# Design review: an antibody Fv against a Listeria InlB B-repeat-containing protein

Target, an InlB B-repeat-containing protein from Listeria: FSGTVTQPLTEAYTAVFDVDGKQTSVTVGANELIKEPTAPTKAGYTFKGWYDAKTGGTKWDFATGKMPAGNITLYAQFTKN

Starting Fv, with heavy (HC) and light (LC) chains each numbered sequentially: VH: QVQLQETGGGLVQPGASMKLSCKASGFTYTNASSYWVRQRPGQGLEWVAWIQMDDGETDYNDKVKGRATITRDTSSNTAYLQMSSLTSEDTAVYYCARKYHTNYYWGQGTTVTVSS VL: DIVLTQTPLTLPVSPGQRATISCRASQSLLDYVQNYLQWYQQKPGQPPKLLVYWASNLASGVPARFSGSGSGTDFTLTIHPVEPEDFATYFCQQTLLLPWTFGGGTKLEIK

The two are predicted to dock like this:
Amino acid sequence: FSGTVTQPLTEAYTAVFDVDGKQTSVTVGANELIKEPTAPTKAGYTFKGWYDAKTGGTKWDFATGKMPAGNITLYAQFTKN
Amino acid sequence: QVQLQETGGGLVQPGASMKLSCKASGFTYTNASSYWVRQRPGQGLEWVAWIQMDDGETDYNDKVKGRATITRDTSSNTAYLQMSSLTSEDTAVYYCARKYHTNYYWGQGTTVTVSS
Amino acid sequence: DIVLTQTPLTLPVSPGQRATISCRASQSLLDYVQNYLQWYQQKPGQPPKLLVYWASNLASGVPARFSGSGSGTDFTLTIHPVEPEDFATYFCQQTLLLPWTFGGGTKLEIK
């Protein structure tokens, strides 16, 4: 079965990147990969990654993690040096 | 298919220790998080402990702090919960759960009965 | 700790009707754009089954008759139409802050 495939109108949602309460955001289509932003720095700390909670939570794997059909906040977490 | 299997439940005496295991199959991601959640007879769900599989960071419900230890072995894709000084309040079905992005996986549960 | 209060404790409904289950949080679960609230179904002798994550996202394989709504402190799970296999206990869960907590449950019963 062959035919012209028109890209469907994809719902888009907000991905928020929170670094100690300072937030930036991007719009990402549902089911698209989220592009990892530039890793933040914090003097005296090592960046651990982006997590779906301020404490604990689950680390986001940007190589495989697809945007849900809804908004998301990803929190930078750090380990003290 | 992802499957989680808890083992290590059974009948234990008050004051004893237990060690529960949660082996995941069909799941190879090392940056998932693992949880233990318990359910006392006829009651709701209570989070017990959490571990980040890649770096081993942990946290615990205050009710079990000091007598619970959650660990993991990434090579065997297994998380463990060890608890000491068990009382009848620890009698429950213990579920392990694993989360990767928006995917939540639950095991079938293992029953721990603490009886005097 | 964040307390989740579910109402009603027991909800009798007939198949084909709408069931509405409420979960109220002791503090807002909205962090900027995301509500950290899940809904689970549990049948006797079985583990919890995820239905809805982040307030309104339907989990994979969950029928469209389930829907989640709400924001902040007030959340709703709606089942319409109720099917015979839906009679079970439903729990909400928050994952905004440790310790993660669950609601006390709502038992959906045949009327």

All structures and effects on binding described here are computed predictions, not measurements.

## 1. HC H101S

Following HC H101S, the target is predicted to be bound about as well as by the starting design. In CDR-H3, histidine rests against target W60, D61, T64 and G65 and hydrogen-bonds to the D61 backbone. Serine only grazes target D52, while LC Y32 gains contacts with target D18 and T73. Either those gains compensate or the histidine contributes less than it appears to. The starting design remains the current lead.

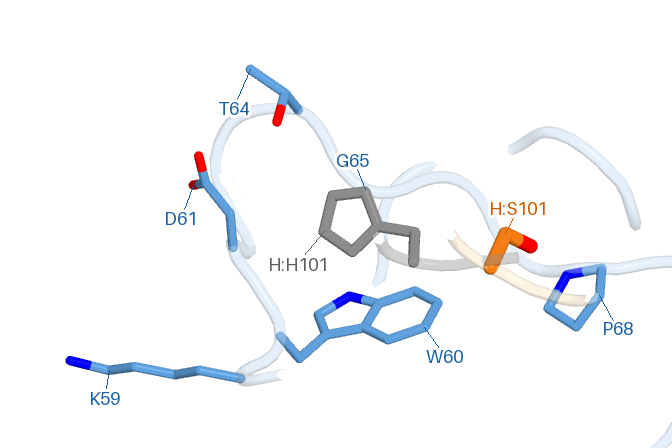
HC H101S near target W60, D61, T64 and G65, with the old side chain gray, the new one orange and target residues blue. Only one of the repeated predictions is pictured each time, with dashes for its possible hydrogen bonds; the discussion ignores those that don't recur across predictions.

## 2. LC Q34Y

The mutation under review is LC Q34Y: predicted binding worsens sharply. This CDR-L1 glutamine hydrogen-bonds to the backbone of target N71. The tyrosine cannot be placed reliably, so the idea that its ring fits poorly here is only a guess. Glutamine stays.

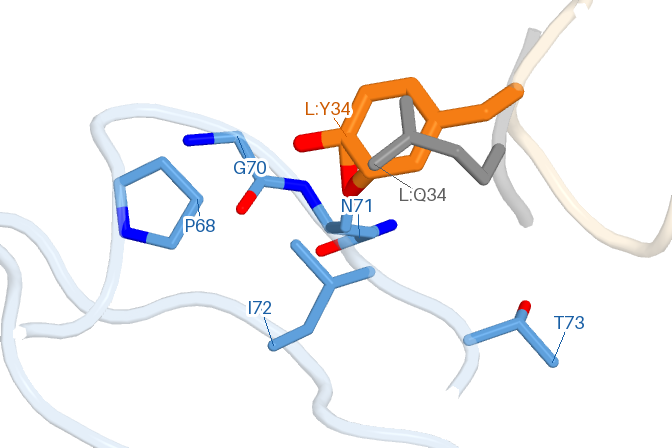
LC Q34Y beside target G70, N71, I72 and T73.

## 3. HC N31K

Here HC N31K raises predicted binding. In CDR-H1, asparagine lies against target D61, whereas the longer lysine reaches both D61 and K59. HC Q52, D54 and D55 also gain contacts with target K59, although LC Y32 leaves target V16. A positive charge near an aspartate and closer engagement of target K59 plausibly explain the gain. HC K31 is carried forward in the current lead.

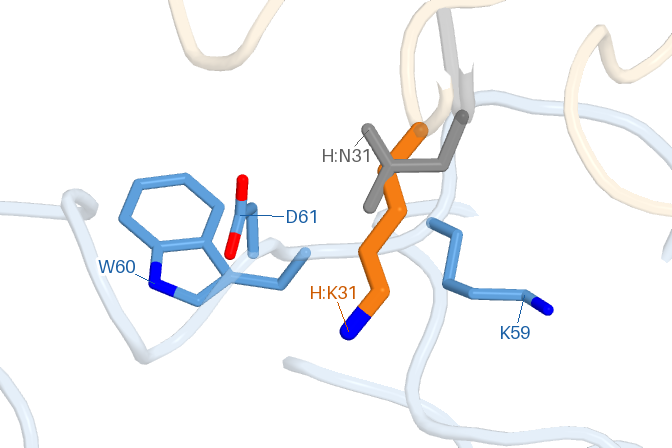
HC N31K with target K59, W60 and D61.

## 4. HC Y29S

Following HC Y29S, the target is expected to be bound less well than by the current lead. This CDR-H1 position is peripheral: tyrosine brushes target T64, and serine brushes target D61. Elsewhere, LC Y32 loses a hydrogen bond to target Q23. The local contacts do not explain the decline, though the ring may help support its own loop. The mutation is dropped.

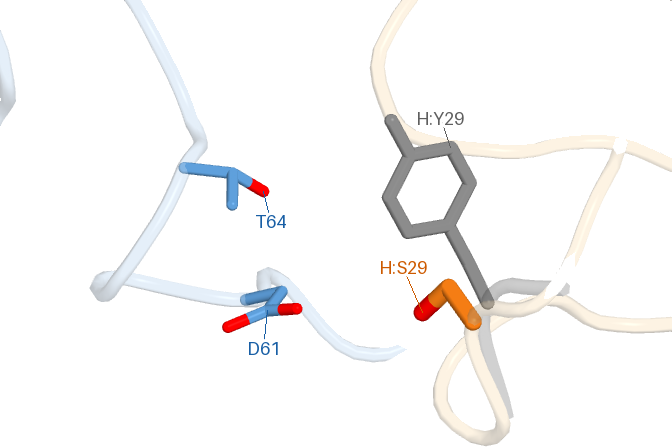
HC Y29S with target D61 and T64.

## 5. HC S33H

For HC S33H, the prediction is that binding worsens greatly. The small CDR-H1 serine sits against target T58 and hydrogen-bonds to it. Histidine still touches that threonine but bonds to the backbone of target G57 instead, and HC W50 loses its hold on that glycine. The larger side chain probably crowds a close-fitting patch, a cost that new contacts elsewhere do not offset. Serine is retained.

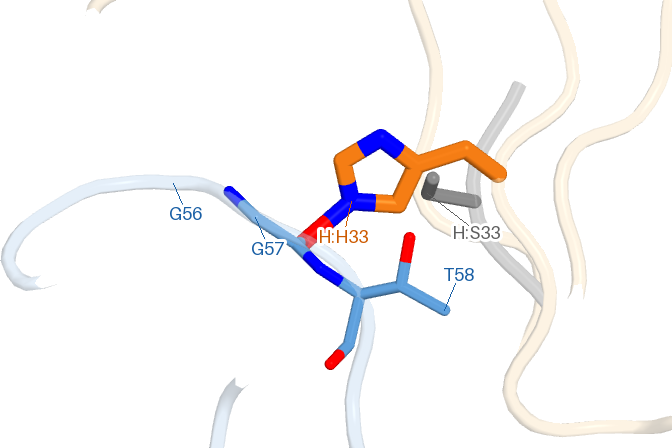
HC S33H beside target G56, G57 and T58.

## 6. HC H101Y

Here HC H101Y keeps modelled binding roughly steady. Tyrosine preserves the histidine's packing against target W60 and G65 and its bond to the target D61 backbone, but no longer meets target T64. HC K31 gains a salt bridge to target D61 as HC Y100 loses contact with it, so the changes may cancel. The current lead keeps histidine.

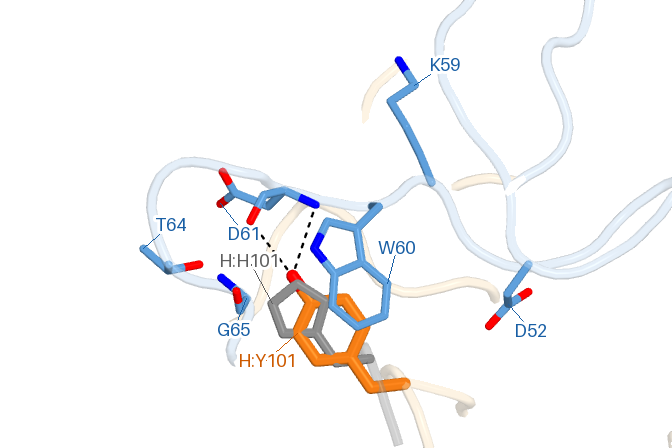
HC H101Y among target W60, D61, T64 and G65.

## 7. HC D55A

Following HC D55A, the target is predicted to be bound far more weakly than by the current lead. The CDR-H2 aspartate hydrogen-bonds to target Y51 and forms a salt bridge with target K59. Alanine can do neither and makes no lasting contact, while neighbouring HC Q52 and D54 lose packing too. This lysine-bearing surface appears to favor a carboxylate here, and the aspartate stays.

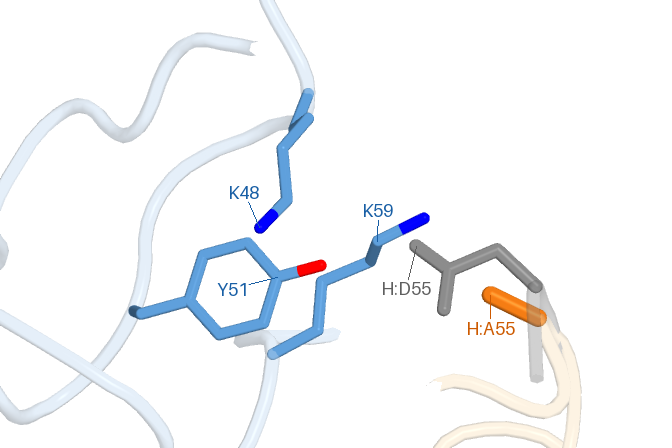
HC D55A with target K48, Y51 and K59.

## 8. HC Y100S

This trial concerns HC Y100S: computed binding worsens. From CDR-H3, tyrosine lies against target D61 and hydrogen-bonds to both it and target T64. Serine makes only glancing contact with target T58. It still has a hydroxyl, but presumably lacks the reach to bring it to the same partners, and it offers no ring for packing. The current lead is unchanged.

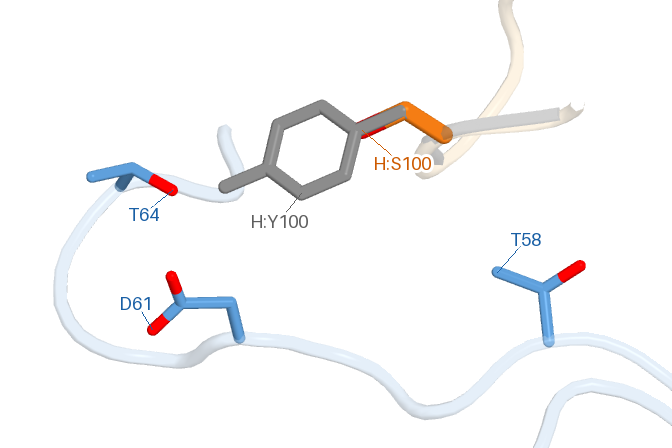
HC Y100S with target T58, D61 and T64.

## 9. LC Q34L

Here LC Q34L lowers predicted binding. Leucine settles against target N71 and I72, but its nonpolar side chain cannot reproduce the glutamine's hydrogen bond to the N71 backbone. LC Y32 also loses a bond to target D18. Together with the tyrosine result, this suggests that a flexible amide serves this CDR-L1 position better than hydrophobic bulk. Glutamine is kept.

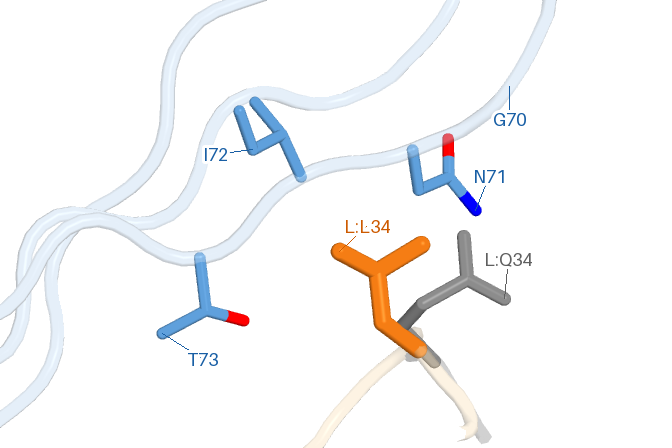
LC Q34L beside target G70, N71, I72 and T73.

## 10. LC D31V

Following LC D31V, the target is expected to be held less tightly than by the current lead. The CDR-L1 aspartate hydrogen-bonds to target Y75, whereas valine only skims target T73 and Y75. Nearby LC V33 also loses its packing against target V16. The likely cost is the loss of an acceptor for the tyrosine hydroxyl, and the mutation is not carried forward.

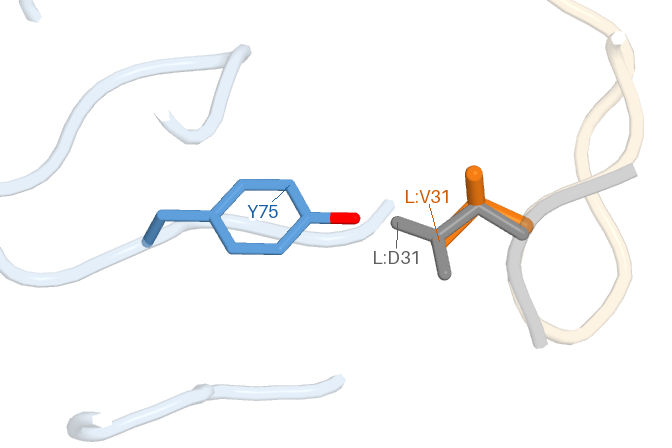
LC D31V with target Y75.

## 11. LC W54L

In the case of LC W54L, modelled binding worsens. The CDR-L2 tryptophan covers target P68 and I72, while leucine hardly reaches I72. LC Q34 picks up some packing, but LC Y32 loses hydrogen bonds to target D18 and Q23. Hydrophobicity alone seems insufficient, since spanning this nonpolar patch probably takes a broad ring. Tryptophan remains.

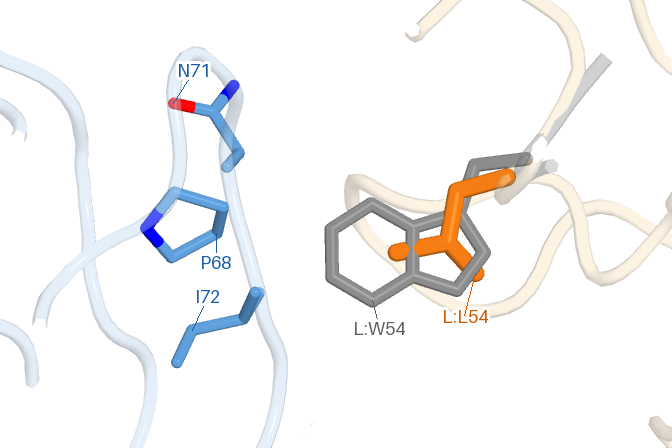
LC W54L near target P68, N71 and I72.

## 12. HC S33D

Here HC S33D lowers predicted binding steeply. Like histidine, aspartate trades the serine's hydrogen bond to target T58 for one to the target G57 backbone, and HC W50 again loses its own bond there. HC K31 also stops packing against target K59 and D61. That such different side chains cause similar disruption suggests a need for a small hydroxyl-bearing residue. Serine stays.

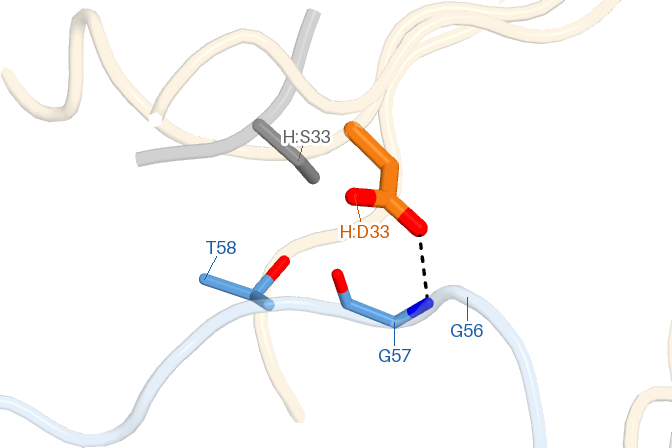
HC S33D beside target G56, G57 and T58.

## 13. HC K99R

Following HC K99R, the target is predicted to be bound less well than by the current lead. Both lysine and arginine form a salt bridge from CDR-H3 to target D52, and with arginine the LC even gains hydrogen bonds to target T73 and K54. These contacts do not account for the result, although the bulkier guanidinium group may fit less comfortably. Lysine is retained.

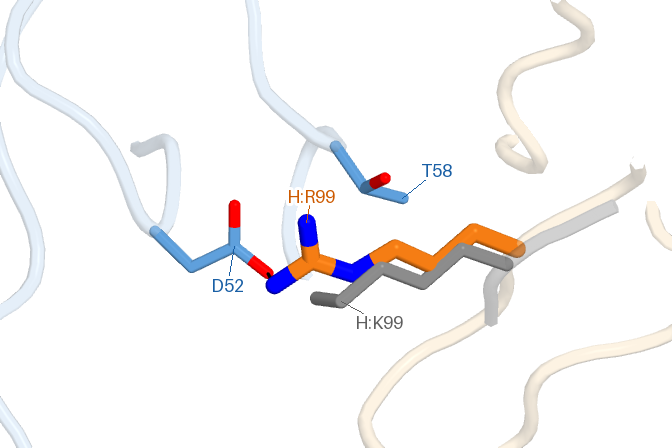
HC K99R with target D52 and T58.

## 14. HC Q52D

The mutation considered here is HC Q52D: predicted binding improves. In CDR-H2, glutamine touches target Y51 and K59 and bonds to the K59 backbone. Aspartate stays against target Y51, adds a hydrogen bond to it and forms a salt bridge with target K48. HC D55 also switches its salt bridge from target K59 to K48. Better charge pairing around that lysine is the likely benefit. HC D52 joins HC K31 in the current lead.

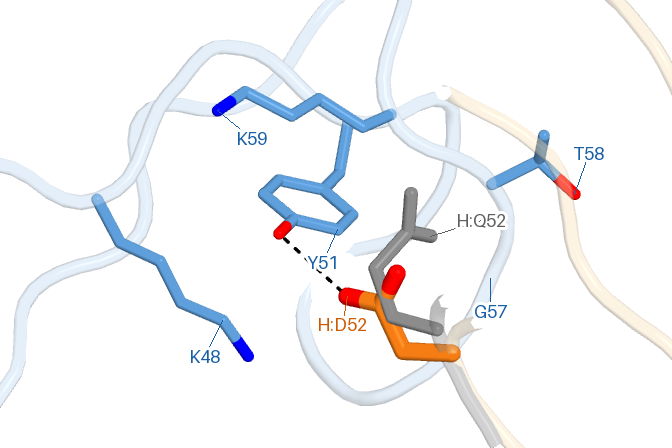
HC Q52D near target K48, Y51 and K59.

## 15. HC H101N

Here HC H101N raises computed binding. Asparagine gives up some of the histidine's packing but keeps the contact with target W60 and the bond to the target D61 backbone. It adds a hydrogen bond to target T64, and HC K31 gains a salt bridge to target D61. Since serine and tyrosine make little difference, albeit in earlier designs, a well-placed polar group probably matters more than size. The mutation enters the current lead.

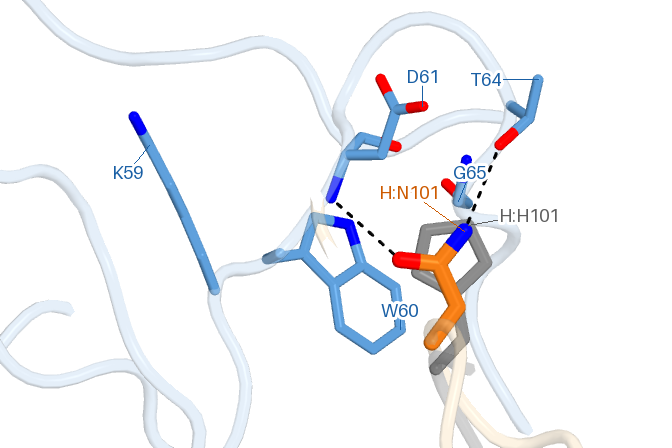
HC H101N among target W60, D61, T64 and G65.

## The resulting design and what the target favors

The best design carries HC N31K, Q52D and H101N. It is predicted to bind far better than the starting Fv, and its interface is modelled with confidence.

Final sequence: VH: QVQLQETGGGLVQPGASMKLSCKASGFTYTKASSYWVRQRPGQGLEWVAWIDMDDGETDYNDKVKGRATITRDTSSNTAYLQMSSLTSEDTAVYYCARKYNTNYYWGQGTTVTVSS VL: DIVLTQTPLTLPVSPGQRATISCRASQSLLDYVQNYLQWYQQKPGQPPKLLVYWASNLASGVPARFSGSGSGTDFTLTIHPVEPEDFATYFCQQTLLLPWTFGGGTKLEIK

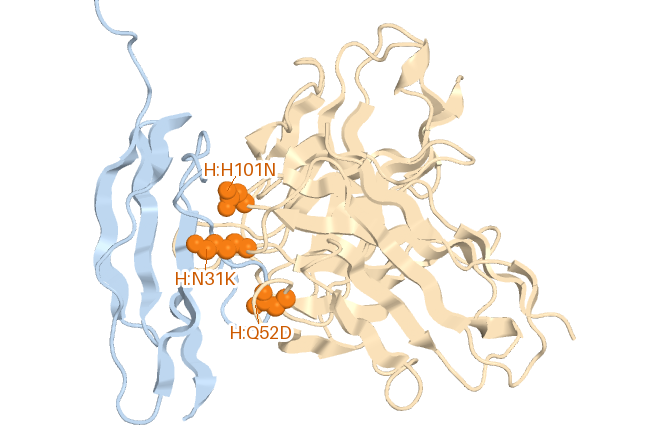
The whole final complex, with the target pale blue, the binder pale orange and the side chains changed by HC N31K, Q52D and H101N as orange spheres.

The predictions favor charges matched to each part of the target surface. An acidic CDR-H2 suits the target's lysines, with HC D52, D55 and E57 facing target K48 and HC D54 facing target K59. Lysines suit its aspartates, with HC K31 at target D61 and HC K99 at target D52. Around the target loop from G56 to T64, the preferred arrangement is a small serine at HC 33 alongside HC W50, a long-reaching tyrosine at HC 100 and a compact amide at HC 101.

On the LC, the predictions favor an acceptor at D31 for target Y75, glutamine at position 34 for the target N71 backbone, and a broad aromatic at W54 over target P68 and I72.

The largest predicted penalties come from enlarging HC S33, removing the carboxylate of HC D55 and, with an uncertain structure, placing tyrosine at LC 34. The predictions also argue against aliphatic replacements for LC D31 or Q34, and against shrinking HC Y29, HC Y100 or LC W54. Even arginine for HC K99 is disfavored, so a conservative mutation that adds contacts need not improve predicted binding.